Side-chain replacements in a minibinder against Mini-ribonuclease 3

Target, Mini-ribonuclease 3 from Bacillota: MSELPSSLALAYLGDAVLEIYVRHRLVTAGPAPVRDLHRATAARVSAVAQAAVWDKLAPELTAEEAAVARRARNAHPAHAPRGARPEHHLSTALEAFLGYLYLRGEHERLATLLTGSGINFPKFFSQLRRRTNQPGIGR

Starting binder: SSKRYRWLRKMTRLIEIGNKNYDNFSPKLKKAFKALAGLFVAGVPKTPEEIEEQIKALKELAELLEKELGDNPDAKEMVKLAEEIIEILQ

In silico complex, binder last:
């Protein structure tokens, strides 16, 4: 990727990254009715919750990563609600940052930054890729 | 049902009510609720340190809710849920 996707495109991707991460954790934590899993997911990915995650992550960013997030935080979608809460801008920053890391293949970085959530998502993908490349052993 | 499932249901309900009322929270209460919402993203606390962090956040939230919104029915439910979650975690 020689050019960075738009902030909104990065956030579009990062929304899915965060969603799969949260759902993975909920599904593997034990049995629950799907309705409760849906409600828990919605509560966990709310703008307020994402802003809180962002506040915890922001000090850990490199200068390049912070620039990506700042660009996304300052993006103004044409249909954004008038008077949008500060948390909405921070959730866009978080999502764009996650999308950025995902596109760059920074799965270990993602795992490190999100370890407090209990999902080792990038390590899982890294291990799967290494096993697939081993001669004579399938995985 | 399991301890984890009871935690999940109560935390989900607590965060739902808090999200509903967030715009009416004082800045201090917003900060306390936001801290708890971020910990919920992490899931069920597993280490003693994670458990203590969540209990501390729940106690701070409950104290502020009682002080600032004691007569509000949603705040009363949030306090009750916070106390129940603390019991589950201990």
């Amino acid at each position: 990727m020689s050019e960075l996707p738009s902030s909104l495109a990065l956030a579009y991707l990062g929304d899915a990254v965060l969603e799969i991460y949260v759902r993975h954790r909920l599904v593997t934590a034990g049995p629950a009715p799907v309705r409760d899993l849906h409600r828990a997911t919605a509560a966990r990915v709310s703008a307020v919750a994402q802003a809180a995650v962002w506040d915890k992550l922001a000090p850990e960013l490199t200068a390049e990563e912070a620039a990506v997030a700042r660009r996304a935080r300052n993006a103004h979608p044409a249909h954004a609600p008038r008077g949008a809460r500060p948390e909405h801008h921070l959730s866009t920053a978080l999502e764009a940052f996650l999308g950025y890391l995902y596109l760059r293949g920074e799965h270990e970085r993602l795992a490190t930054l999100l370890t407090g959530s209990g999902i080792n998502f990038p390590k899982f993908f890294s291990q799967l890729r290494r096993r697939t490349n081993q001669p004579g052993i399938g995985r | 049902s399991s301890k984890r499932y009871r935690w999940l249901r109560k935390m989900t309900r607590l965060i739902e009510i808090g999200n509903k009322n967030y715009d009416n929270f004082s800045p201090k209460l917003k900060k306390a609720f936001k801290a708890l919402a971020g910990l919920f993203v992490a899931g069920v606390p597993k280490t003693p340190e994670e458990i203590e962090e969540q209990i501390k956040a729940l106690k701070e939230l409950a104290e502020l809710l009682e002080k600032e919104l004691g007569d509000n029915p949603d705040a009363k439910e949030m306090v009750k849920l916070a106390e129940e979650i603390i019991e589950i975690l201990q």

All structures and binding outcomes described here were predicted by computation, and none was measured experimentally.

1. The replacements N19E, G38Y and E66K made the modelled interaction stronger than in the starting design. On binder helix 1, Asn19 had only grazed the target, whereas Glu19 hydrogen-bonded to target Ser46 and lay against Val48. On helix 2, Tyr38 reached target Ala52, Val53 and Lys56, covering a surface that glycine could not. Binder position 66 made no lasting contact, so the other two replacements probably supplied the gain, although binder Lys34 and Ala37 lost some packing. This mutant became the baseline.

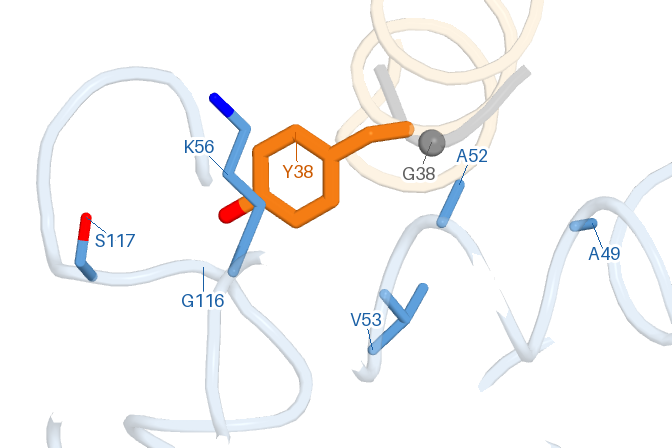
G38Y near target Ala52, Val53 and Lys56, with the old residue in gray, the new in orange and target residues in blue. These views use one predicted model apiece and draw its polar contacts as dashes; the text goes by what most predictions agree on, which may be fewer bonds.

2. With E19D, F33I, G43Y and E50R, the modelled interaction became much weaker than the baseline's. The shorter Asp19 traded the hydrogen bond to target Ser46 for bonds to the backbone of Ala47 and Val48. Binder Ile33 still met target Val48, and Tyr43, in a loop, hardly engaged. On helix 3, Arg50 exchanged contact with target Ile119 for a bond to the Gly116 backbone. Binder Phe40 lost target Ala43, but these modest changes did not clearly explain so large a decline.

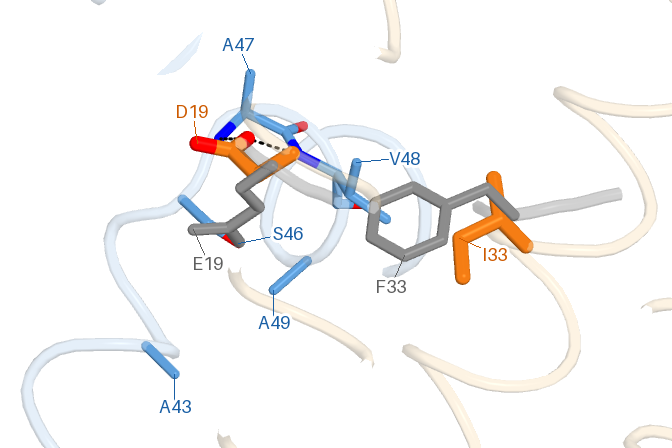
E19D and F33I beside target Ser46, Ala47 and Val48.

3. Y22A, D23E and A42Q greatly weakened the modelled interaction, and the binder could no longer be placed reliably. Its Tyr22 had rested on target Val48 and hydrogen-bonded to Glu87, roles that a methyl group is unlikely to fill. Binder Ala42 had made a backbone hydrogen bond with target Arg25, while Asp23 had no stable partner. Removing the tyrosine was a plausible cause, though not an isolated one.

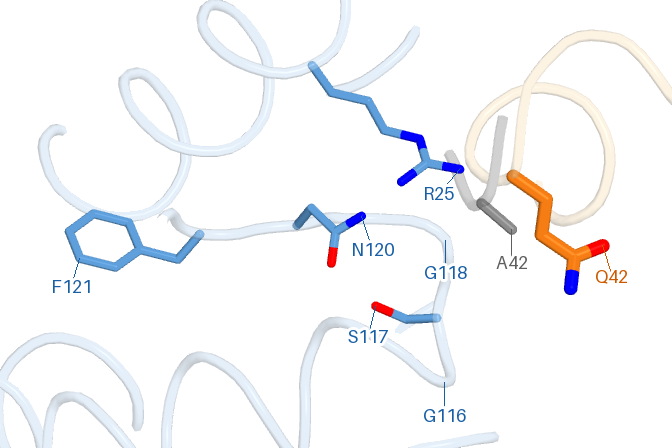
A42Q near target Arg25, Gly116 and Ser117.

4. The mutant carrying R4E, R9E, E16D and E50D had a far weaker modelled interaction, with no dependable bound arrangement. In the baseline, binder Arg4 bonded to the backbone of target Ala29, Glu16 formed a salt bridge with target Arg39, and Glu50 touched target Ile119. A glutamate side chain cannot donate the first bond, and aspartates may fall short of the other partners. Binder Glu9 also risked repulsion from target Asp36.

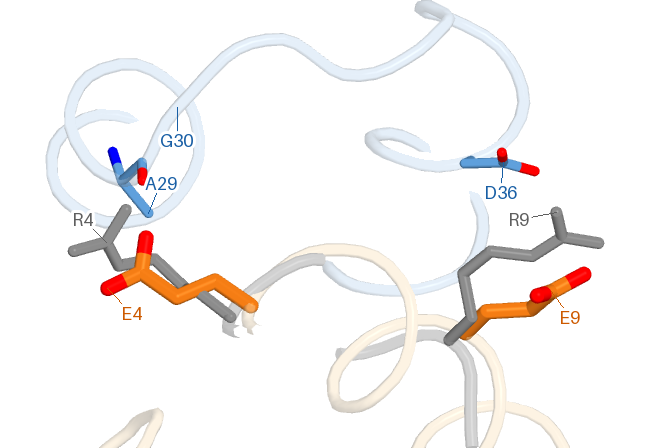
R4E and R9E with target Ala29, Gly30 and Asp36.

5. After L8Y, Y38S and A42H, the modelled interaction was much weaker and the binding geometry uncertain. Binder Leu8 had sat against target Leu26 and Ala40, where tyrosine may have been too bulky, and His42 may have crowded the backbone bond with target Arg25. Serine at binder position 38 was probably too small to cover target Ala52, Val53 and Lys56.

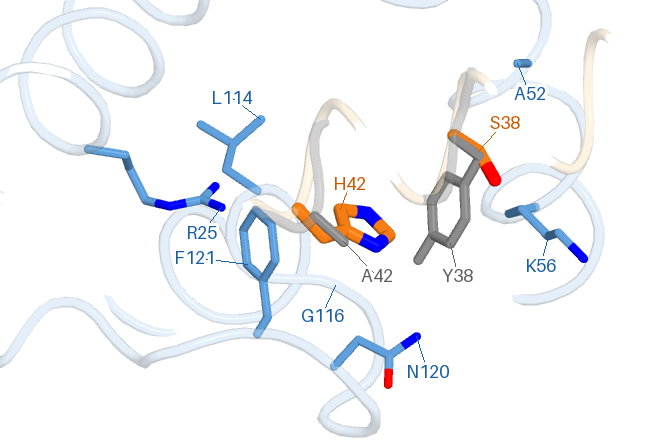
A42H and Y38S, laid onto the baseline pose, near target Arg25, Ala52 and Lys56.

6. Combining L8E, K34E and E50W weakened the modelled interaction sharply, leaving no trustworthy complex. Binder Glu8 would bring a charge to the nonpolar patch at target Leu26 and Ala40. Binder Lys34 had formed a salt bridge with target Asp55, which glutamate would be expected to repel. Either could have contributed, as could the bulk of tryptophan near target Ile119.

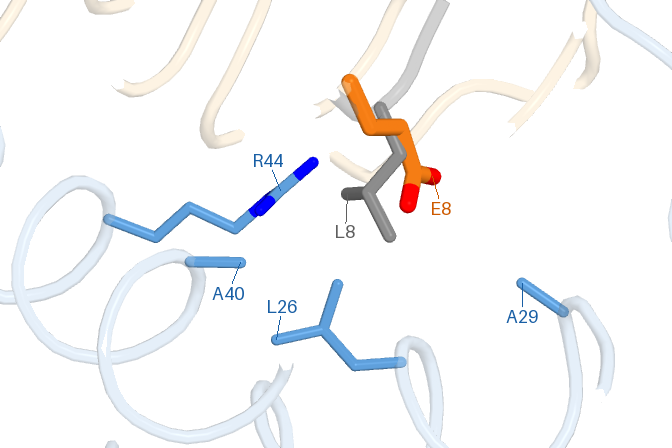
L8E among target Leu26, Ala29, Ala40 and Arg44.

7. E16W, E19Q, F33Y and E50H gave a far weaker modelled interaction, and the binder's position was unresolved. Tryptophan could not reproduce the charge pairing of binder Glu16 with target Arg39. The other replacements altered residues that had touched target Ser46, Val48 and Ile119, so their share of the loss remained unknown.

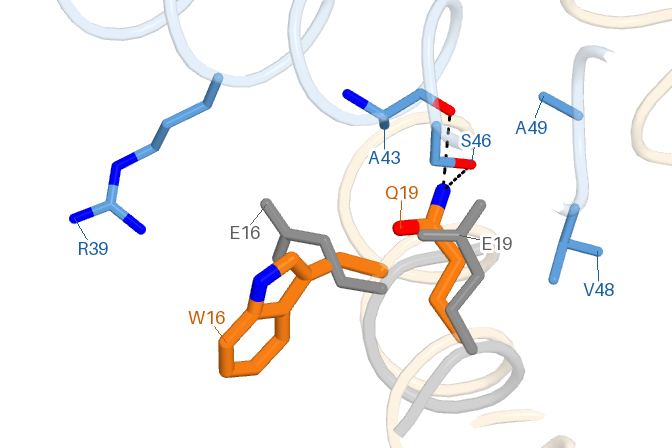
E19Q and E16W near target Arg39, Ser46 and Val48.

8. With Y5A, R9L, E50T and E53D, the modelled interaction weakened greatly. Binder Tyr5, early in helix 1, had lain across target Ala32 and Pro33 and hydrogen-bonded to Asp36. Alanine kept none of this, and a new contact between binder Leu9 and target Asp36 evidently did not compensate. On helix 3, Thr50 and Asp53 had no persistent partners, so the contact from position 50 to target Ile119 was lost too.

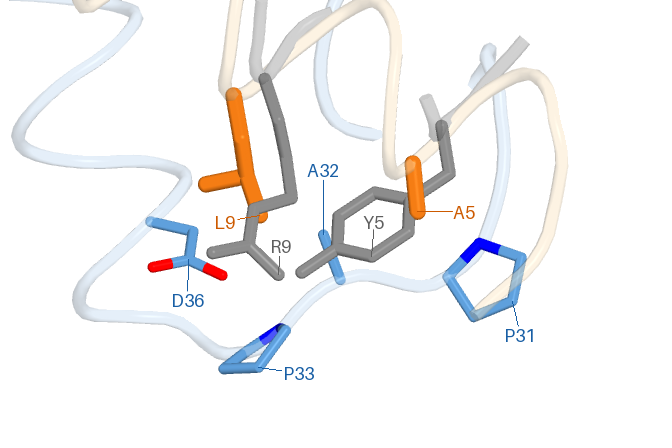
Y5A and R9L beside target Ala32, Pro33 and Asp36.

9. The replacements A37Y, V41Q and E50H left the modelled interaction much weaker, without a credible docking arrangement. Binder Ala37 had lightly touched target Ala49 and Ala52, where there may have been little room for tyrosine. Binder Val41 had nestled against target Arg44 and Val53, and glutamine would have brought a polar amide into that packing.

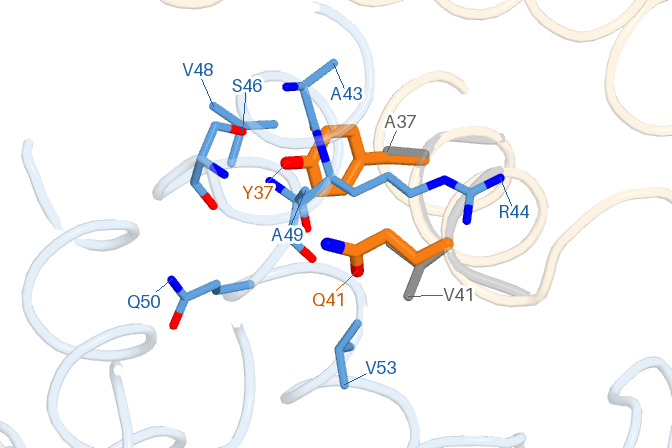
V41Q and A37Y, superimposed on the baseline pose, near target Arg44, Ala49 and Val53.

10. R4S, L8I, E16Y and F33W together weakened the modelled interaction by a wide margin, and no reliable pose emerged. Serine probably lacked the reach of binder Arg4 toward target Ala29, and Tyr16 had no charge to offer target Arg39. Binder Ile8 and Trp33 stayed hydrophobic but changed shape, with effects that could not be separated.

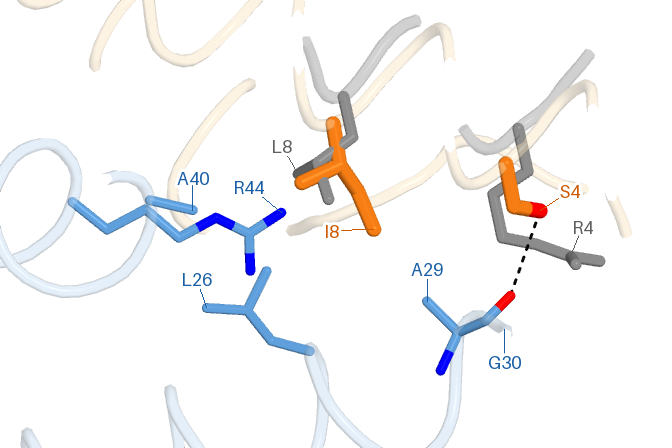
L8I and R4S with target Leu26, Ala29 and Ala40.

11. In the mutant with I15M, E16D, Y38Q and E50D, the modelled interaction was far weaker and the complex poorly defined. Glutamine removed the ring that binder Tyr38 had laid on target Ala52, Val53 and Lys56, while the aspartates shortened the reach toward target Arg39 and Ile119. The effect of replacing binder Ile15, which had touched target Ala43, was unclear.

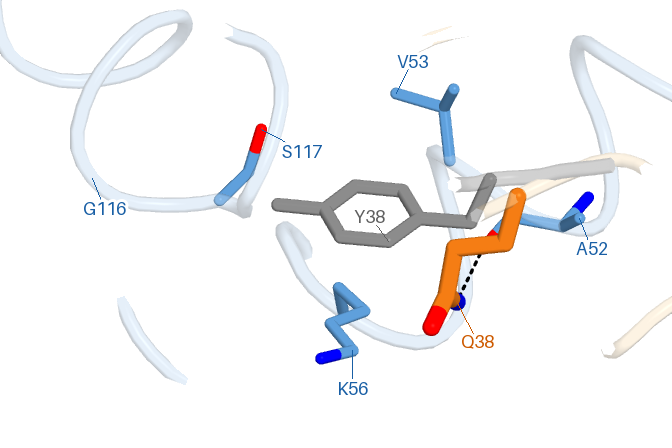
Y38Q near target Ala52, Val53 and Lys56.

12. Y5R, V41E and A42M made the modelled interaction much weaker, even though salt bridges formed from binder Glu41 to target Arg25 and from binder Arg9 to target Asp36. Of the tyrosine's contacts, Arg5 retained only target Pro33. Binder Met42 lost the backbone bond with target Arg25, and Phe40 lost target Ala43. The new charge pairs apparently could not make up for the lost packing and hydrogen bonds.

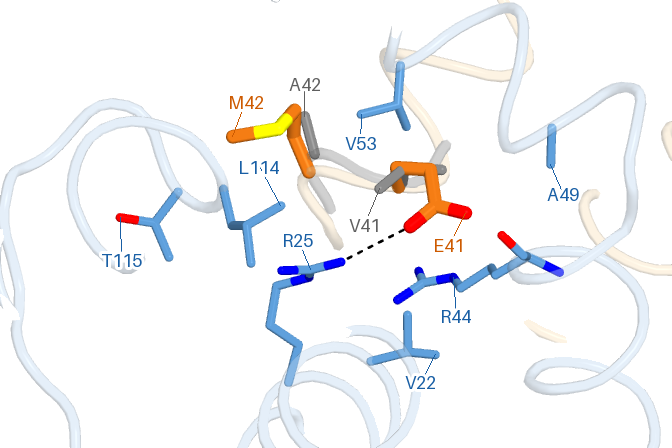
V41E and A42M among target Arg25, Arg44, Val53 and Leu114.

13. With R9K, I15M, E19L and D23E, the modelled interaction became much stronger. Binder Leu19 gave up the hydrogen bond to target Ser46 but fitted against Ala43, Ser46 and Val48, a largely nonpolar patch suited to leucine. Binder Lys34 and Ala37 also regained target Val48 and Ala49, respectively. Leu19 was the likeliest contributor, though untested alone, since binder Lys9 and Met15 only brushed the target and Glu23 sat near the like charge of target Glu87. This mutant became the baseline.

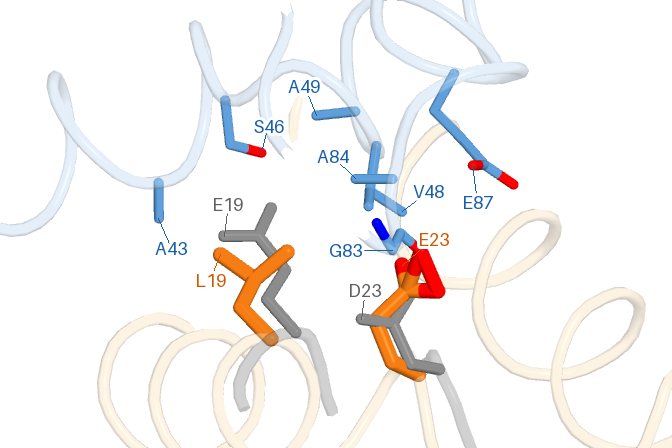
E19L and D23E near target Ala43, Ser46, Val48 and Glu87.

14. Y5Q, A37F and F40L weakened the modelled interaction relative to the new baseline, and the binder shifted. Its Gln5 bonded to the backbone of target Pro31 in place of the tyrosine's broader contacts, while Phe37 still met target Ala49. Binder Phe40 had covered target Ala40, Ala43 and Arg44, but Leu40 lay against target Val53 instead. New hydrogen bonds, including one from binder Thr12 to target Arg44, seemingly did not offset these losses and the reduced packing of binder Leu8 and Tyr38.

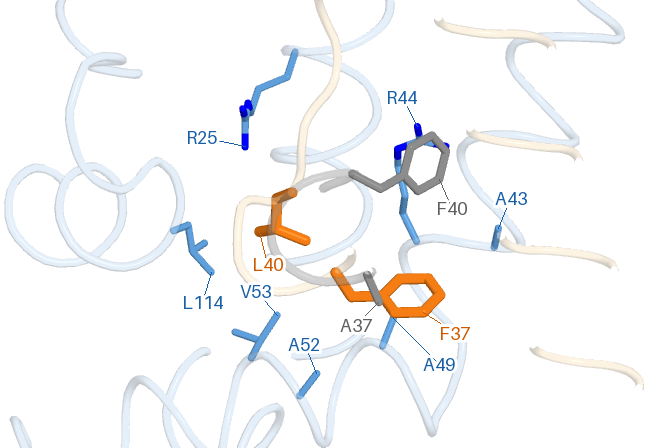
F40L and A37F near target Ala43, Arg44, Ala49 and Val53, with the old binder laid onto the new pose.

15. The mutant bearing R13Q, Y22F, E23F and F40L showed a far weaker modelled interaction, despite removing like charges near target Arg39 and Glu87. Binder Phe22 kept target Val48 but, lacking a hydroxyl, lost the bond to Glu87. Binder Leu40 held target Arg44 but not Ala40 or Ala43, and binder Arg4, Leu8 and Lys34 each lost some packing. The original aromatic contacts apparently mattered more than relief from repulsion.

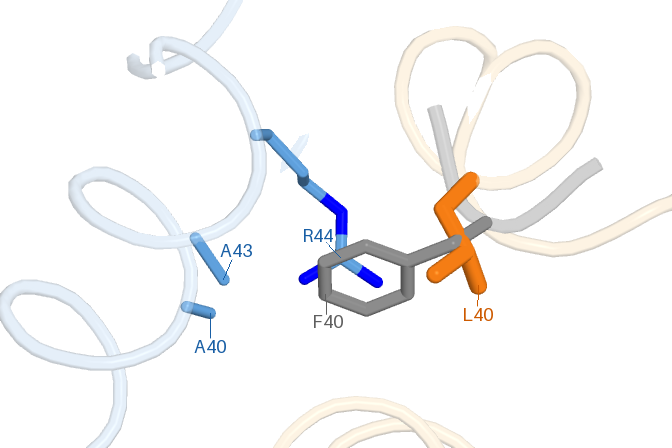
F40L beside target Ala40, Ala43 and Arg44.

16. After E16D, Y22K and E23L, the modelled interaction was much weaker, and no bound position could be assigned with confidence. Binder Lys22 might have paired with target Glu87, but it lacked the ring that had covered Val48. Shortening binder Glu16 may also have broken the salt bridge to target Arg39.

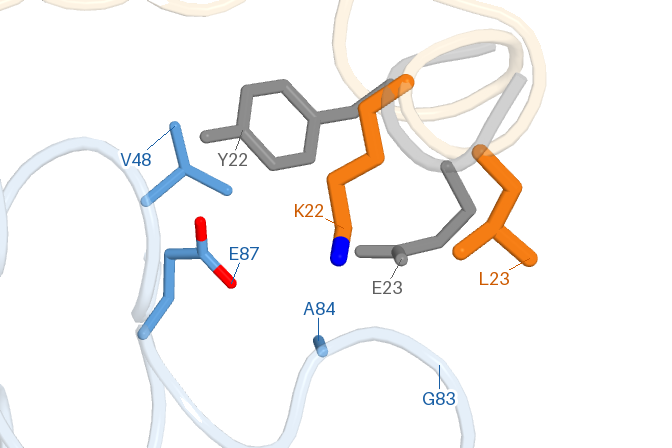
Y22K and E23L, placed on the baseline pose, near target Val48 and Glu87.

17. E16L, V41L and A42D weakened the modelled interaction severely and left the binder's placement in doubt. Its Leu16 could not form a salt bridge with target Arg39. Binder Val41 had fitted among target Arg44, Val53 and Ile119, where leucine may have been too long, and Asp42 may have disturbed the backbone bond with target Arg25.

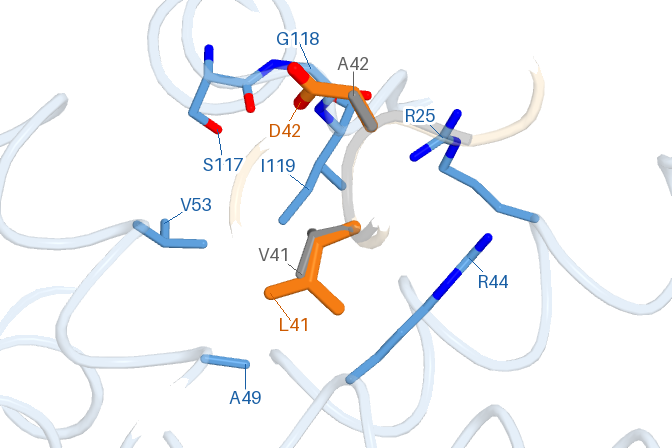
V41L and A42D, overlaid on the baseline pose, near target Arg25, Arg44, Val53 and Ile119.

The best design was mutant 13, with a modelled interaction far stronger than the starting binder's and a confidently predicted interface. Relative to the start, it carried R9K, I15M, N19L, D23E, G38Y and E66K.

Final binder: SSKRYRWLKKMTRLMEIGLKNYENFSPKLKKAFKALAYLFVAGVPKTPEEIEEQIKALKELAELLKKELGDNPDAKEMVKLAEEIIEILQ

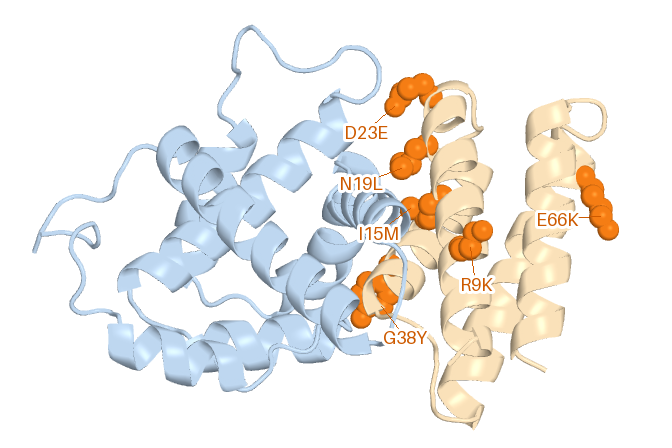
The final complex, with the target in pale blue, the binder in pale orange and side chains that differ from the start as orange spheres.

Because replacements always came in groups, the preferences at single positions were inferences. On binder helix 1, the predictions favored nonpolar side chains against nonpolar patches: Leu8 at target Leu26 and Ala40, and Leu19 at target Ala43 and Val48. They favored tyrosines at binder positions 5 and 22, which combined ring packing with hydrogen bonds to target Asp36 and Glu87. They also favored long charged residues, Arg4 for the backbone of target Ala29 and Glu16 for target Arg39. Every mutant that replaced Glu16, even with aspartate, lacked a reliable pose.

On binder helix 2, the predictions favored aromatic rings at Tyr38, over target Ala52, Val53 and Lys56, and at Phe40, over target Ala40, Ala43 and Arg44. Beside these they favored compact residues at binder positions 37, 41 and 42, the last two making backbone bonds with target Arg25. They disfavored mutants that trimmed the aromatic anchors, enlarged the compact residues or put a charge at binder position 8 or 41, and they tolerated nearby like charges more readily than lost packing and hydrogen bonds.